# Fitting a Helical Minibinder to a Tubby C 2 Family Protein

Exposed hydrophobic loops pose an awkward chemical problem. Their phenylalanines, methionines and leucines offer surface to bury, but a binder that covers them must also accommodate the backbone and polar side chains in between. The target here, a Tubby C 2 family protein from Eubacteriales, presents such a site to an 83-residue minibinder that approaches it with two helices. All structures and binding effects described here are computed rather than measured.

Target sequence: MKLYFKQKVLSFTQSANIFDEFGNIMFTAEKELLSFGRRMHIYDNMNNEVGFVQQRLMHFMPRFSVYINGQYIADVVREFTLFKHNYHIEGLNWKIDGDFFAHDYRITCGGQYIASIHKHWMTWGDSFEIDIAYQQDTVMALAVIIAIDCVIDQSQN

Starting binder: NLKQLLKSQAKLNELFRVRSRISKLEAAIAAGRGRGKEKELARLKRRVLRLFKKLVKAYARHSAAYRRAMARGNSSSSRRRRQ

Predicted starting complex, target first:
Amino acid sequence: MKLYFKQKVLSFTQSANIFDEFGNIMFTAEKELLSFGRRMHIYDNMNNEVGFVQQRLMHFMPRFSVYINGQYIADVVREFTLFKHNYHIEGLNWKIDGDFFAHDYRITCGGQYIASIHKHWMTWGDSFEIDIAYQQDTVMALAVIIAIDCVIDQSQN
Amino acid sequence: NLKQLLKSQAKLNELFRVRSRISKLEAAIAAGRGRGKEKELARLKRRVLRLFKKLVKAYARHSAAYRRAMARGNSSSSRRRRQ
């Protein structure tokens, strides 16, 4: 499955649309305006909340909890490193590698390809393409990508 | 000690901003747009090292405080709770 969003940082808007290759809205990501820490909601095209990403406060390193259909699944954690921009996931055997600031990275599980993000040109403008190997992983992969983008935005302000 | 944590996190965010600037400069240099940027890159790398050294101490302090809180809570909880 291939999904697209415009080359914007999600945290500069209250919502962002996530499109298929034909320009149909498949998901919407919405930021809570007045909250302690970042709270991001993921809605499907029927306006059902299918995912939720919440920053965990009182941790030295950025940490975001991911919920799918209201159920806690995993944490996305920024690693404390000198020059690398590394993340790991606690609660799943998912690994993340690549250039996070360029939006050019991949997610694997035990060597199996799960998802990737990279720059892509579309007829409606420059976008990031999210490629997802298995449909059941779509919302979790989106949530991980959104969590990393929240950390990137905090570091640029 | 919330104020100390927030001050340390603000410094951590500064480290992230400097790393982001380094990444942008390195990409520009790799793409052939790096003329006159090598001195700025070197300055930022030295700044990252200075920030990182200070943050290593903060990381150790906050990790030790967290582990102490977990050990005290776990001791009390394990005597009173059964799984």

Each variant is built on, and compared with, the best design so far, called the template. Residues belong to the binder unless assigned to the target.

## 1. Gln9Asn + Phe16Tyr + Ser20Met + Leu55Val

What these mutations produce, in the prediction, is weaker binding. In the template, Gln9 hydrogen-bonds to the backbone of target His59, while Phe16 lies against target Met61, Pro62, Arg78 and Ser155. Ser20 meets target Phe101, and Leu55 meets target Phe60 and Phe80. The variant cannot be placed reliably on the target, so its contacts are unknown, and no single mutation can be blamed. The starting design remains the template.

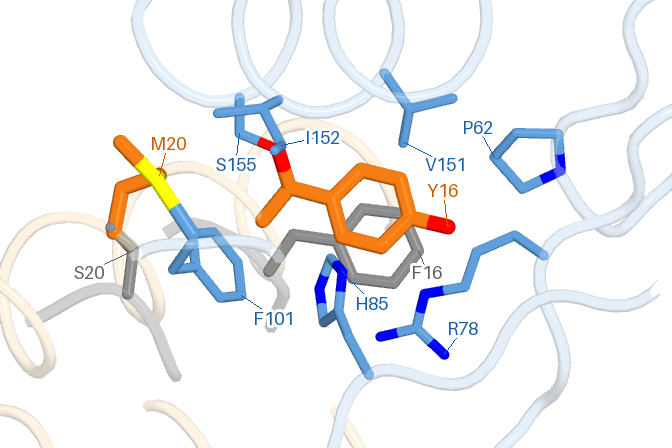
Phe16Tyr and Ser20Met near target Pro62, Arg78 and Phe101, with old side chains in gray, new ones in orange and target residues in blue. The close-ups each come from a single predicted structure, whose polar contacts are dashed; the text goes by what most predictions agree on, which may be fewer bonds.

## 2. Asn13Gln + Ser20Tyr + Val48Ala + His62Ser

According to the prediction, this variant binds worse than the template. Asn13 has no stable partner beforehand, whereas Ser20, Val48 and His62 touch target Phe101, Phe83 and Phe60, respectively. The modelled arrangement of the variant is too uncertain to explain the loss, and the set is discarded.

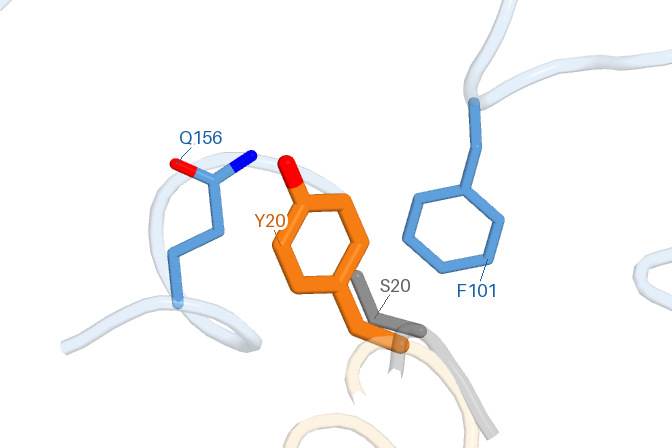
Ser20Tyr beside target Phe101 and Gln156.

## 3. Asn13Arg + Phe16Val + Phe52Leu

This combination is expected to weaken the complex. It removes the aromatic rings of both Phe16 and Phe52, the latter of which rests on target Phe80, Thr81 and Leu82. Smaller side chains might cover the loops less fully, but without a dependable model of the complex this remains conjecture. The template is unchanged.

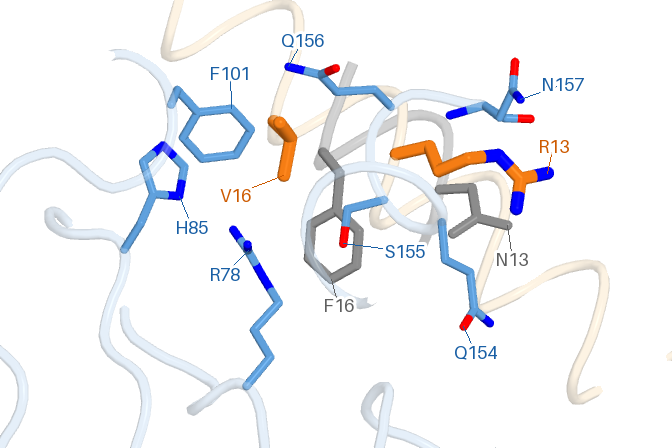
Phe16Val and Asn13Arg with target Arg78, Phe101, Gln154 and Ser155.

## 4. Arg19Gln

What Arg19Gln yields is tighter predicted binding. Arg19 hydrogen-bonds to the backbone of target Thr81, Leu82 and Lys84, but it also holds a positive charge close to target Arg78. Neutral glutamine keeps the bonds to target Thr81 and Leu82, still touches target Phe83, and forms a hydrogen bond with target Arg78 itself.

Exchanging repulsion for a polar partnership probably outweighs the contacts given up, which include the bond from Ser23 to target His85. The mutation is carried forward.

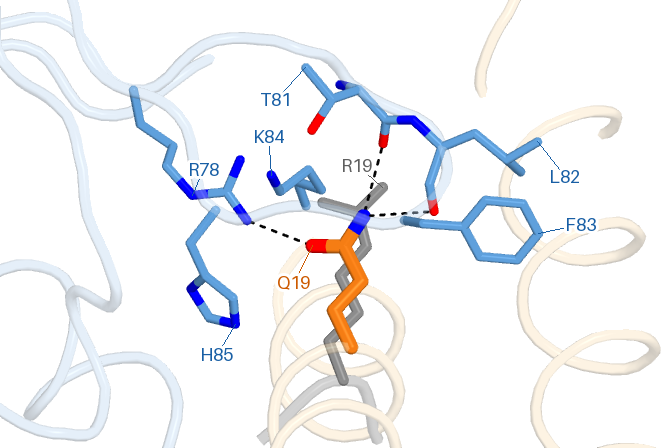
Arg19Gln among target Arg78, Thr81, Leu82 and Phe83.

## 5. Val48Ala

The prediction has Val48Ala binding better than the template. Both side chains contact target Phe83, and elsewhere Arg17 gains a hydrogen bond to the backbone of target Ser155. Alanine may leave the aromatic ring more room, and it generally suits a helix better than branched valine does. The mutation joins the template, although it was part of the losing set in variant 2: a group's outcome need not hold for each member.

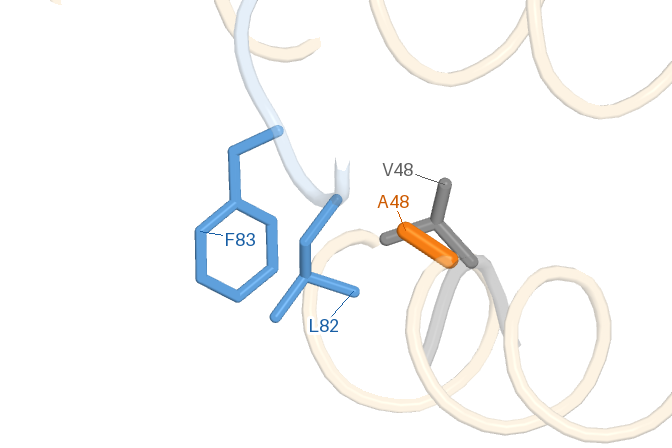
Val48Ala next to target Leu82 and Phe83.

## 6. Ser20Tyr

On its own, Ser20Tyr is expected to leave the complex about as stable as before. Tyrosine lies against target Phe101, as serine does, and the much larger side chain finds no additional steady partner in this setting. The template keeps Ser20.

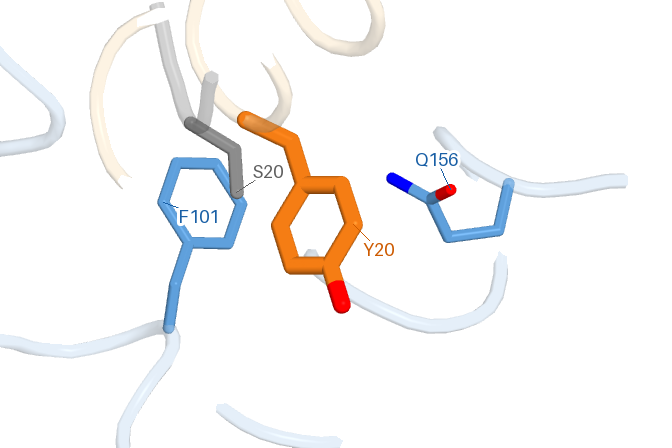
Ser20Tyr with target Phe101 and Gln156.

## 7. Ser63Lys

The computed result of Ser63Lys is essentially unaltered binding. Neither residue at this helix 2 position makes a lasting contact with the target. Elsewhere, Leu2 and Leu5 gain contacts with target Met58, and Leu5 with target Phe60, while Gln9 loses a hydrogen bond to the backbone of target Phe60. These shifts bring no net benefit, and the mutation is not kept.

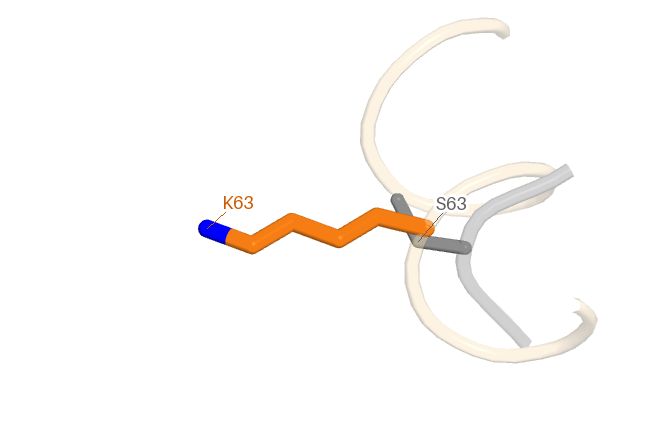
Ser63Lys, with no target residue near enough to be drawn.

## 8. Ile22Phe

According to the prediction, Ile22Phe binds worse than the template. Isoleucine only grazes target Phe83, whereas phenylalanine sits against it. The accompanying shifts at Leu2, Leu5 and Gln9 match those of the neutral variant 7, so the contacts do not explain the loss. The ring may simply be too bulky here, and Ile22 stays.

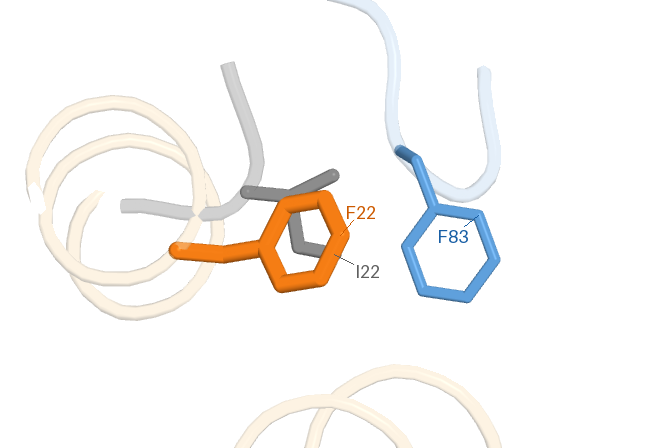
Ile22Phe beside target Phe83.

## 9. Ser8Asp + Asn13Met + Leu49Thr

Together, these mutations are expected to strengthen the complex. Asp8 makes fuller contact with target Phe60 than serine does, and Met13 takes over asparagine's contact with target Ser155. Thr49 merely brushes target Leu82 and Phe83, giving up leucine's firmer contact with the former.

In addition, Leu5 engages target Met58 and Phe60, and Gln9 gains a bond to the backbone of target His59. Better seating of the start of helix 1 could account for the gain, though no mutation can be credited individually. All three enter the template.

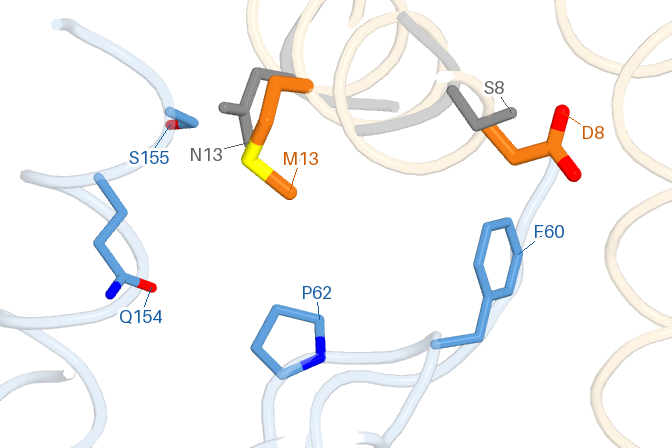
Asn13Met and Ser8Asp with target Phe60, Pro62, Gln154 and Ser155.

## 10. Tyr59Arg

What Tyr59Arg gives is much the same predicted binding. Tyrosine touches target Phe60, Met61 and Phe80, and arginine retains both phenylalanines, plausibly through its long hydrocarbon stem. Met13 gains target Gln154, but Leu5 and Asp8 lose their contacts with the loop around target Phe60. Tyr59 is retained.

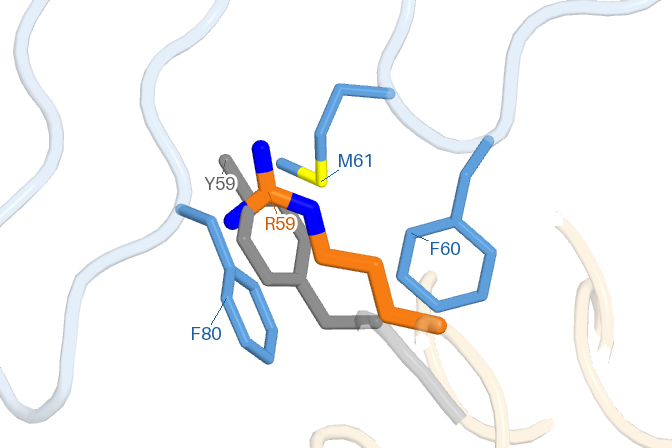
Tyr59Arg with target Phe60, Met61 and Phe80.

## 11. Lys24Arg

As modelled, Lys24Arg binds about as well as the template. Arginine turns a glancing contact with target Phe101 into a fuller one while preserving the positive charge. The extra contact appears to be worth little, and Lys24 stays.

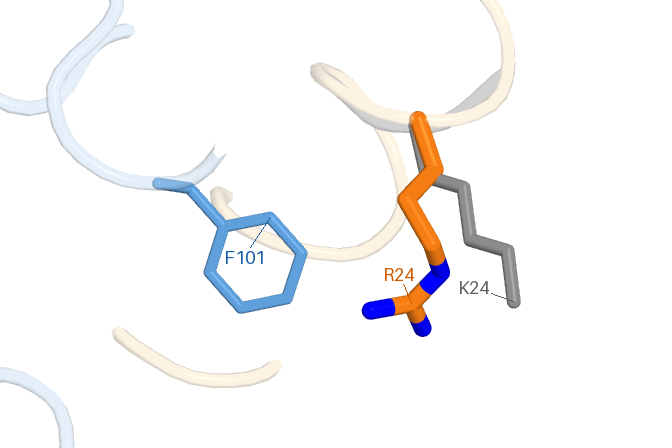
Lys24Arg beside target Phe101.

## 12. Leu2Lys

Leu2Lys is expected to make little difference to the complex. Lysine contacts target Met58 just as leucine does, perhaps because its methylene groups supply enough nonpolar surface at this end of helix 1. The template keeps leucine.

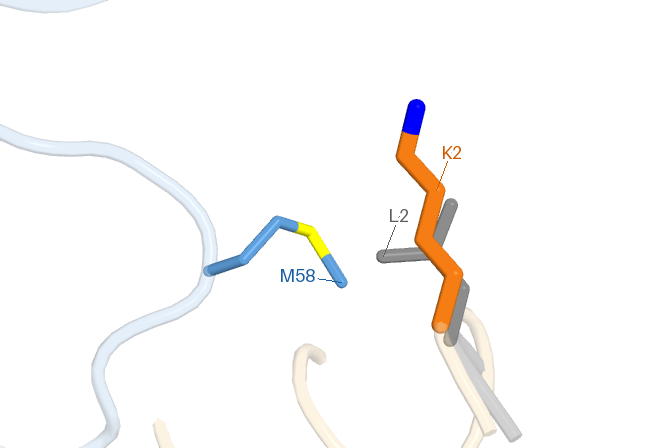
Leu2Lys next to target Met58.

## 13. Leu2Tyr

The predicted effect of Leu2Tyr on binding is negligible. The aromatic side chain also rests against target Met58. Since aliphatic, charged and aromatic residues fare alike, position 2 appears permissive, and the template is left as it is.

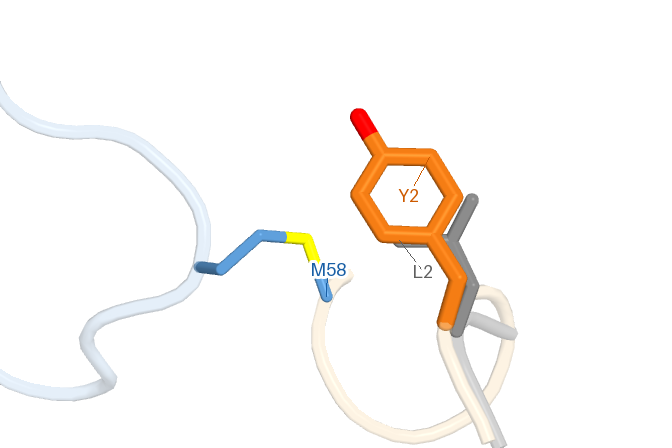
Leu2Tyr next to target Met58.

## 14. Asp8Phe + Ser20Ala + Thr49Ala

According to the prediction, this variant binds far worse than the template. Ala20 still touches target Phe101 but lacks the hydroxyl with which Ser20 bonds to target His85 in the current template. Ala49 keeps only a faint contact with target Leu82.

Phe8 meets target Phe60, as aspartate does, yet Gln9 and Leu12 lose their hold on that residue, including the backbone bond from Gln9. The new ring may displace its neighbours, but its effect cannot be separated from those of the alanines. None of the mutations is kept.

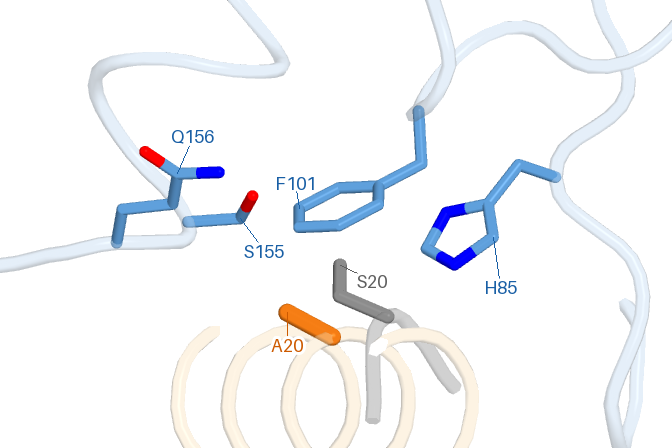
Ser20Ala with target His85, Phe101, Ser155 and Gln156.

## 15. Phe16Leu + Ser20Tyr + Val56Gln + Lys57Pro

This set is expected to strengthen the complex. Leu16 keeps only target Pro62 from phenylalanine's broad footprint. Tyr20 gives up serine's bond to target His85 but extends across target Phe101, Ile152, Ser155 and Gln156. Because Ser20Tyr alone is neutral in variant 6, its wider reach seems to depend on context, possibly on room left by the smaller Leu16 one helical turn away.

On helix 2, Gln56 touches target Phe80 more lightly than valine does. Pro57, like the lysine it replaces, has no stable partner, although proline could bend the helix. Meanwhile, the backbone bond from Gln9 to target Phe60 moves to target Leu57, Met13 shifts from target Ser155 to target Gln154, and Arg17 reaches target Asn157. The gain belongs to the set as a whole, which becomes the new template.

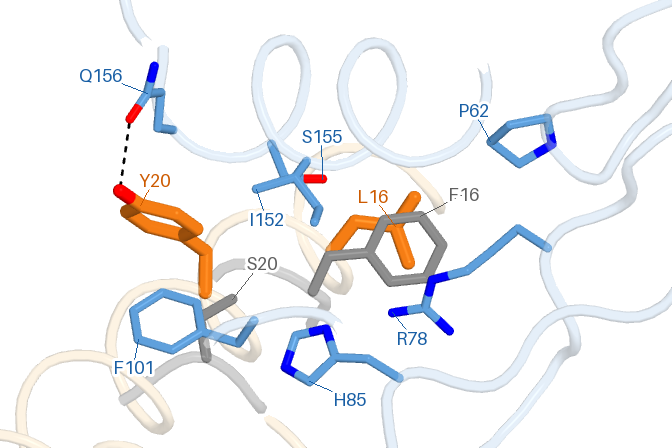
Ser20Tyr and Phe16Leu with target Pro62, Phe101, Ile152, Ser155 and Gln156.

## 16. Gln9Ala + Leu12Arg + Gln19Lys + Lys24Glu

What these mutations produce is far weaker predicted binding. Ala9 cannot make glutamine's bonds to the backbone of target Leu57 and His59. Arg12 bonds to the backbone of target Phe60 but loses leucine's contact with target Phe80 and brings a charge among nonpolar groups. Leu2 and Leu5 also lose target Met58, and Asp8 loses target Phe60, while Glu24 settles against target Phe101.

Lys19 still bonds to the loop around target Thr81, but replaces the hydrogen bond to target Arg78 with a like charge. A penalty there would agree with variant 4, though it is not isolated here. The template stands.

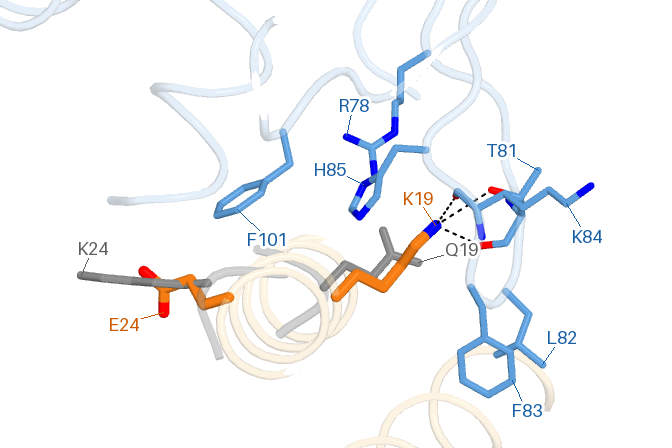
Gln19Lys and Lys24Glu with target Arg78, Thr81, His85 and Phe101.

## 17. Ser23Trp

The prediction puts Ser23Trp roughly level with the template. Serine bonds to target His85 and touches target Phe101. Tryptophan bonds to target Asp99 instead and covers target Phe101 and Ala102, while Tyr20 loses target Ile152. The gains and losses may cancel, and Ser23 is retained.

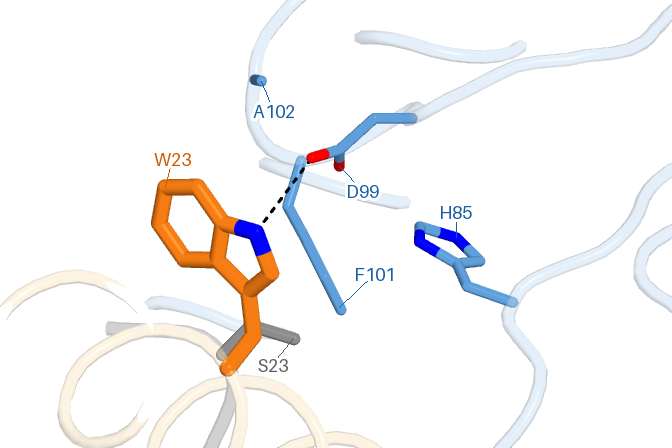
Ser23Trp among target His85, Asp99, Phe101 and Ala102.

## 18. Leu16Lys + Ala48Ser + Ala58Leu

These mutations are expected to weaken the complex greatly. Position 16 leaves target Pro62 for target Ser155, and Arg17 loses target Ser155 and Asn157. Ser48 keeps target Phe83 and adds a bond to the backbone of target Leu82, whereas Leu58, despite its size, touches target Phe60 less than alanine does.

Placing lysine at a hydrophobic position in the vicinity of target Arg78 is one plausible cause, but the other mutations may contribute. The set is discarded.

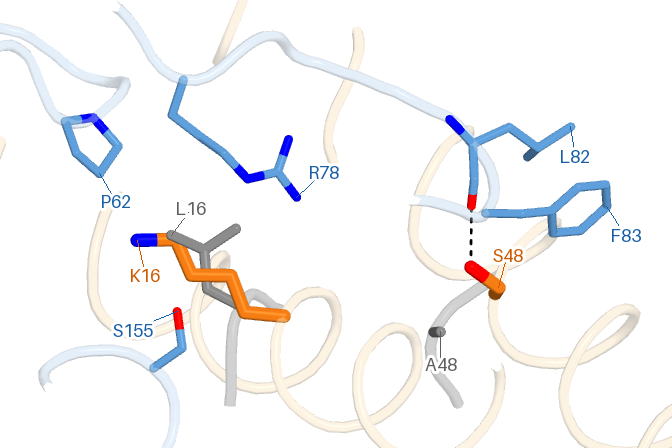
Leu16Lys and Ala48Ser with target Pro62, Arg78, Leu82, Phe83 and Ser155.

## 19. Tyr20Ile + Ser23Tyr + Lys45Tyr + Leu55Gln

The computed outcome of this combination is far weaker binding. In the template, Tyr20 bridges target Phe101 and the target's C-terminal helix, Ser23 bonds to target His85, Lys45 lies along target Phe83, and Leu55 meets target Phe60 and Phe80. The variant has no trustworthy placement on the target, so the loss cannot be traced to particular contacts. The template is kept.

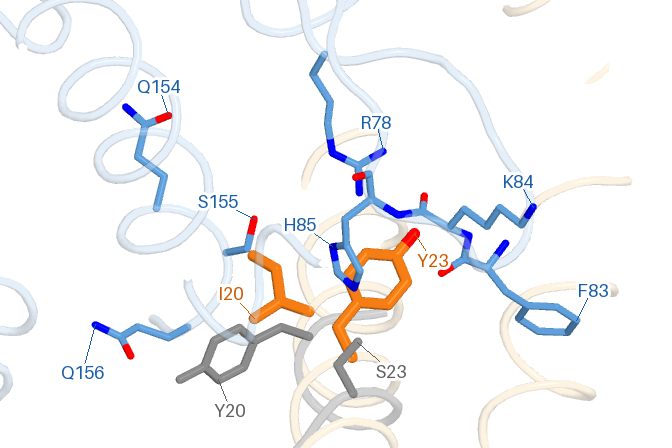
Ser23Tyr and Tyr20Ile, with the variant laid onto the template's pose, near target Arg78, Phe83, His85 and Ser155.

## What the target asks of a binder

The best design is variant 15, which has a confidently modelled interface and is predicted to bind far better than the starting design. It carries Ser8Asp + Asn13Met + Phe16Leu + Arg19Gln + Ser20Tyr + Val48Ala + Leu49Thr + Val56Gln + Lys57Pro.

Final binder: NLKQLLKDQAKLMELLRVQYRISKLEAAIAAGRGRGKEKELARLKRRATRLFKKLQPAYARHSAAYRRAMARGNSSSSRRRRQ

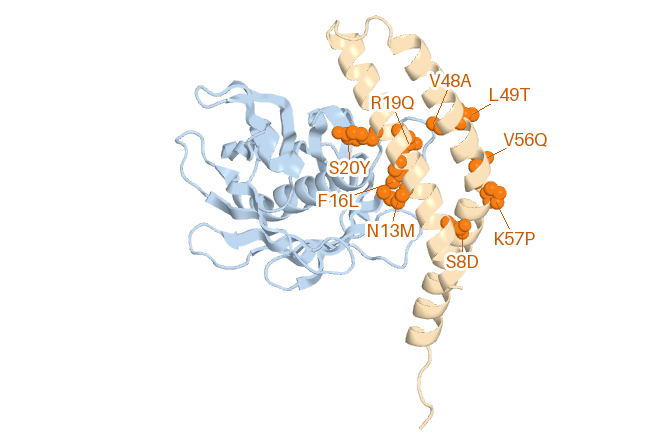
The whole final complex, with the target in pale blue, the binder in pale orange and side chains that differ from the start as orange spheres.

The predictions favor a largely nonpolar face over target Phe60 and Phe80, supplied by Leu12, Phe52, Leu55, Ala58 and Tyr59. Around target Phe83 they favor modest size, with alanine over valine at position 48 and isoleucine over phenylalanine at position 22. Leu16 against target Pro62 and Tyr20 against target Phe101 are supported as part of a larger set, as are Asp8, Met13 and Thr49.

Among polar contacts, the clearest preference is for a neutral hydrogen-bonding side chain at position 19, where glutamine pairs with target Arg78 and the nearby loop backbone. Gln9 similarly engages the backbone of target Leu57 and His59. Positions 2, 23, 24, 59 and 63 tolerate the single mutations tried, without predicted gain.

The predictions argue against positive charge at position 19 and added bulk beside target Phe83. More tentatively, since the evidence comes from combined mutations, they also disfavor positive charge at positions 12 and 16, phenylalanine at position 8, and the loss of Gln9 or Leu55.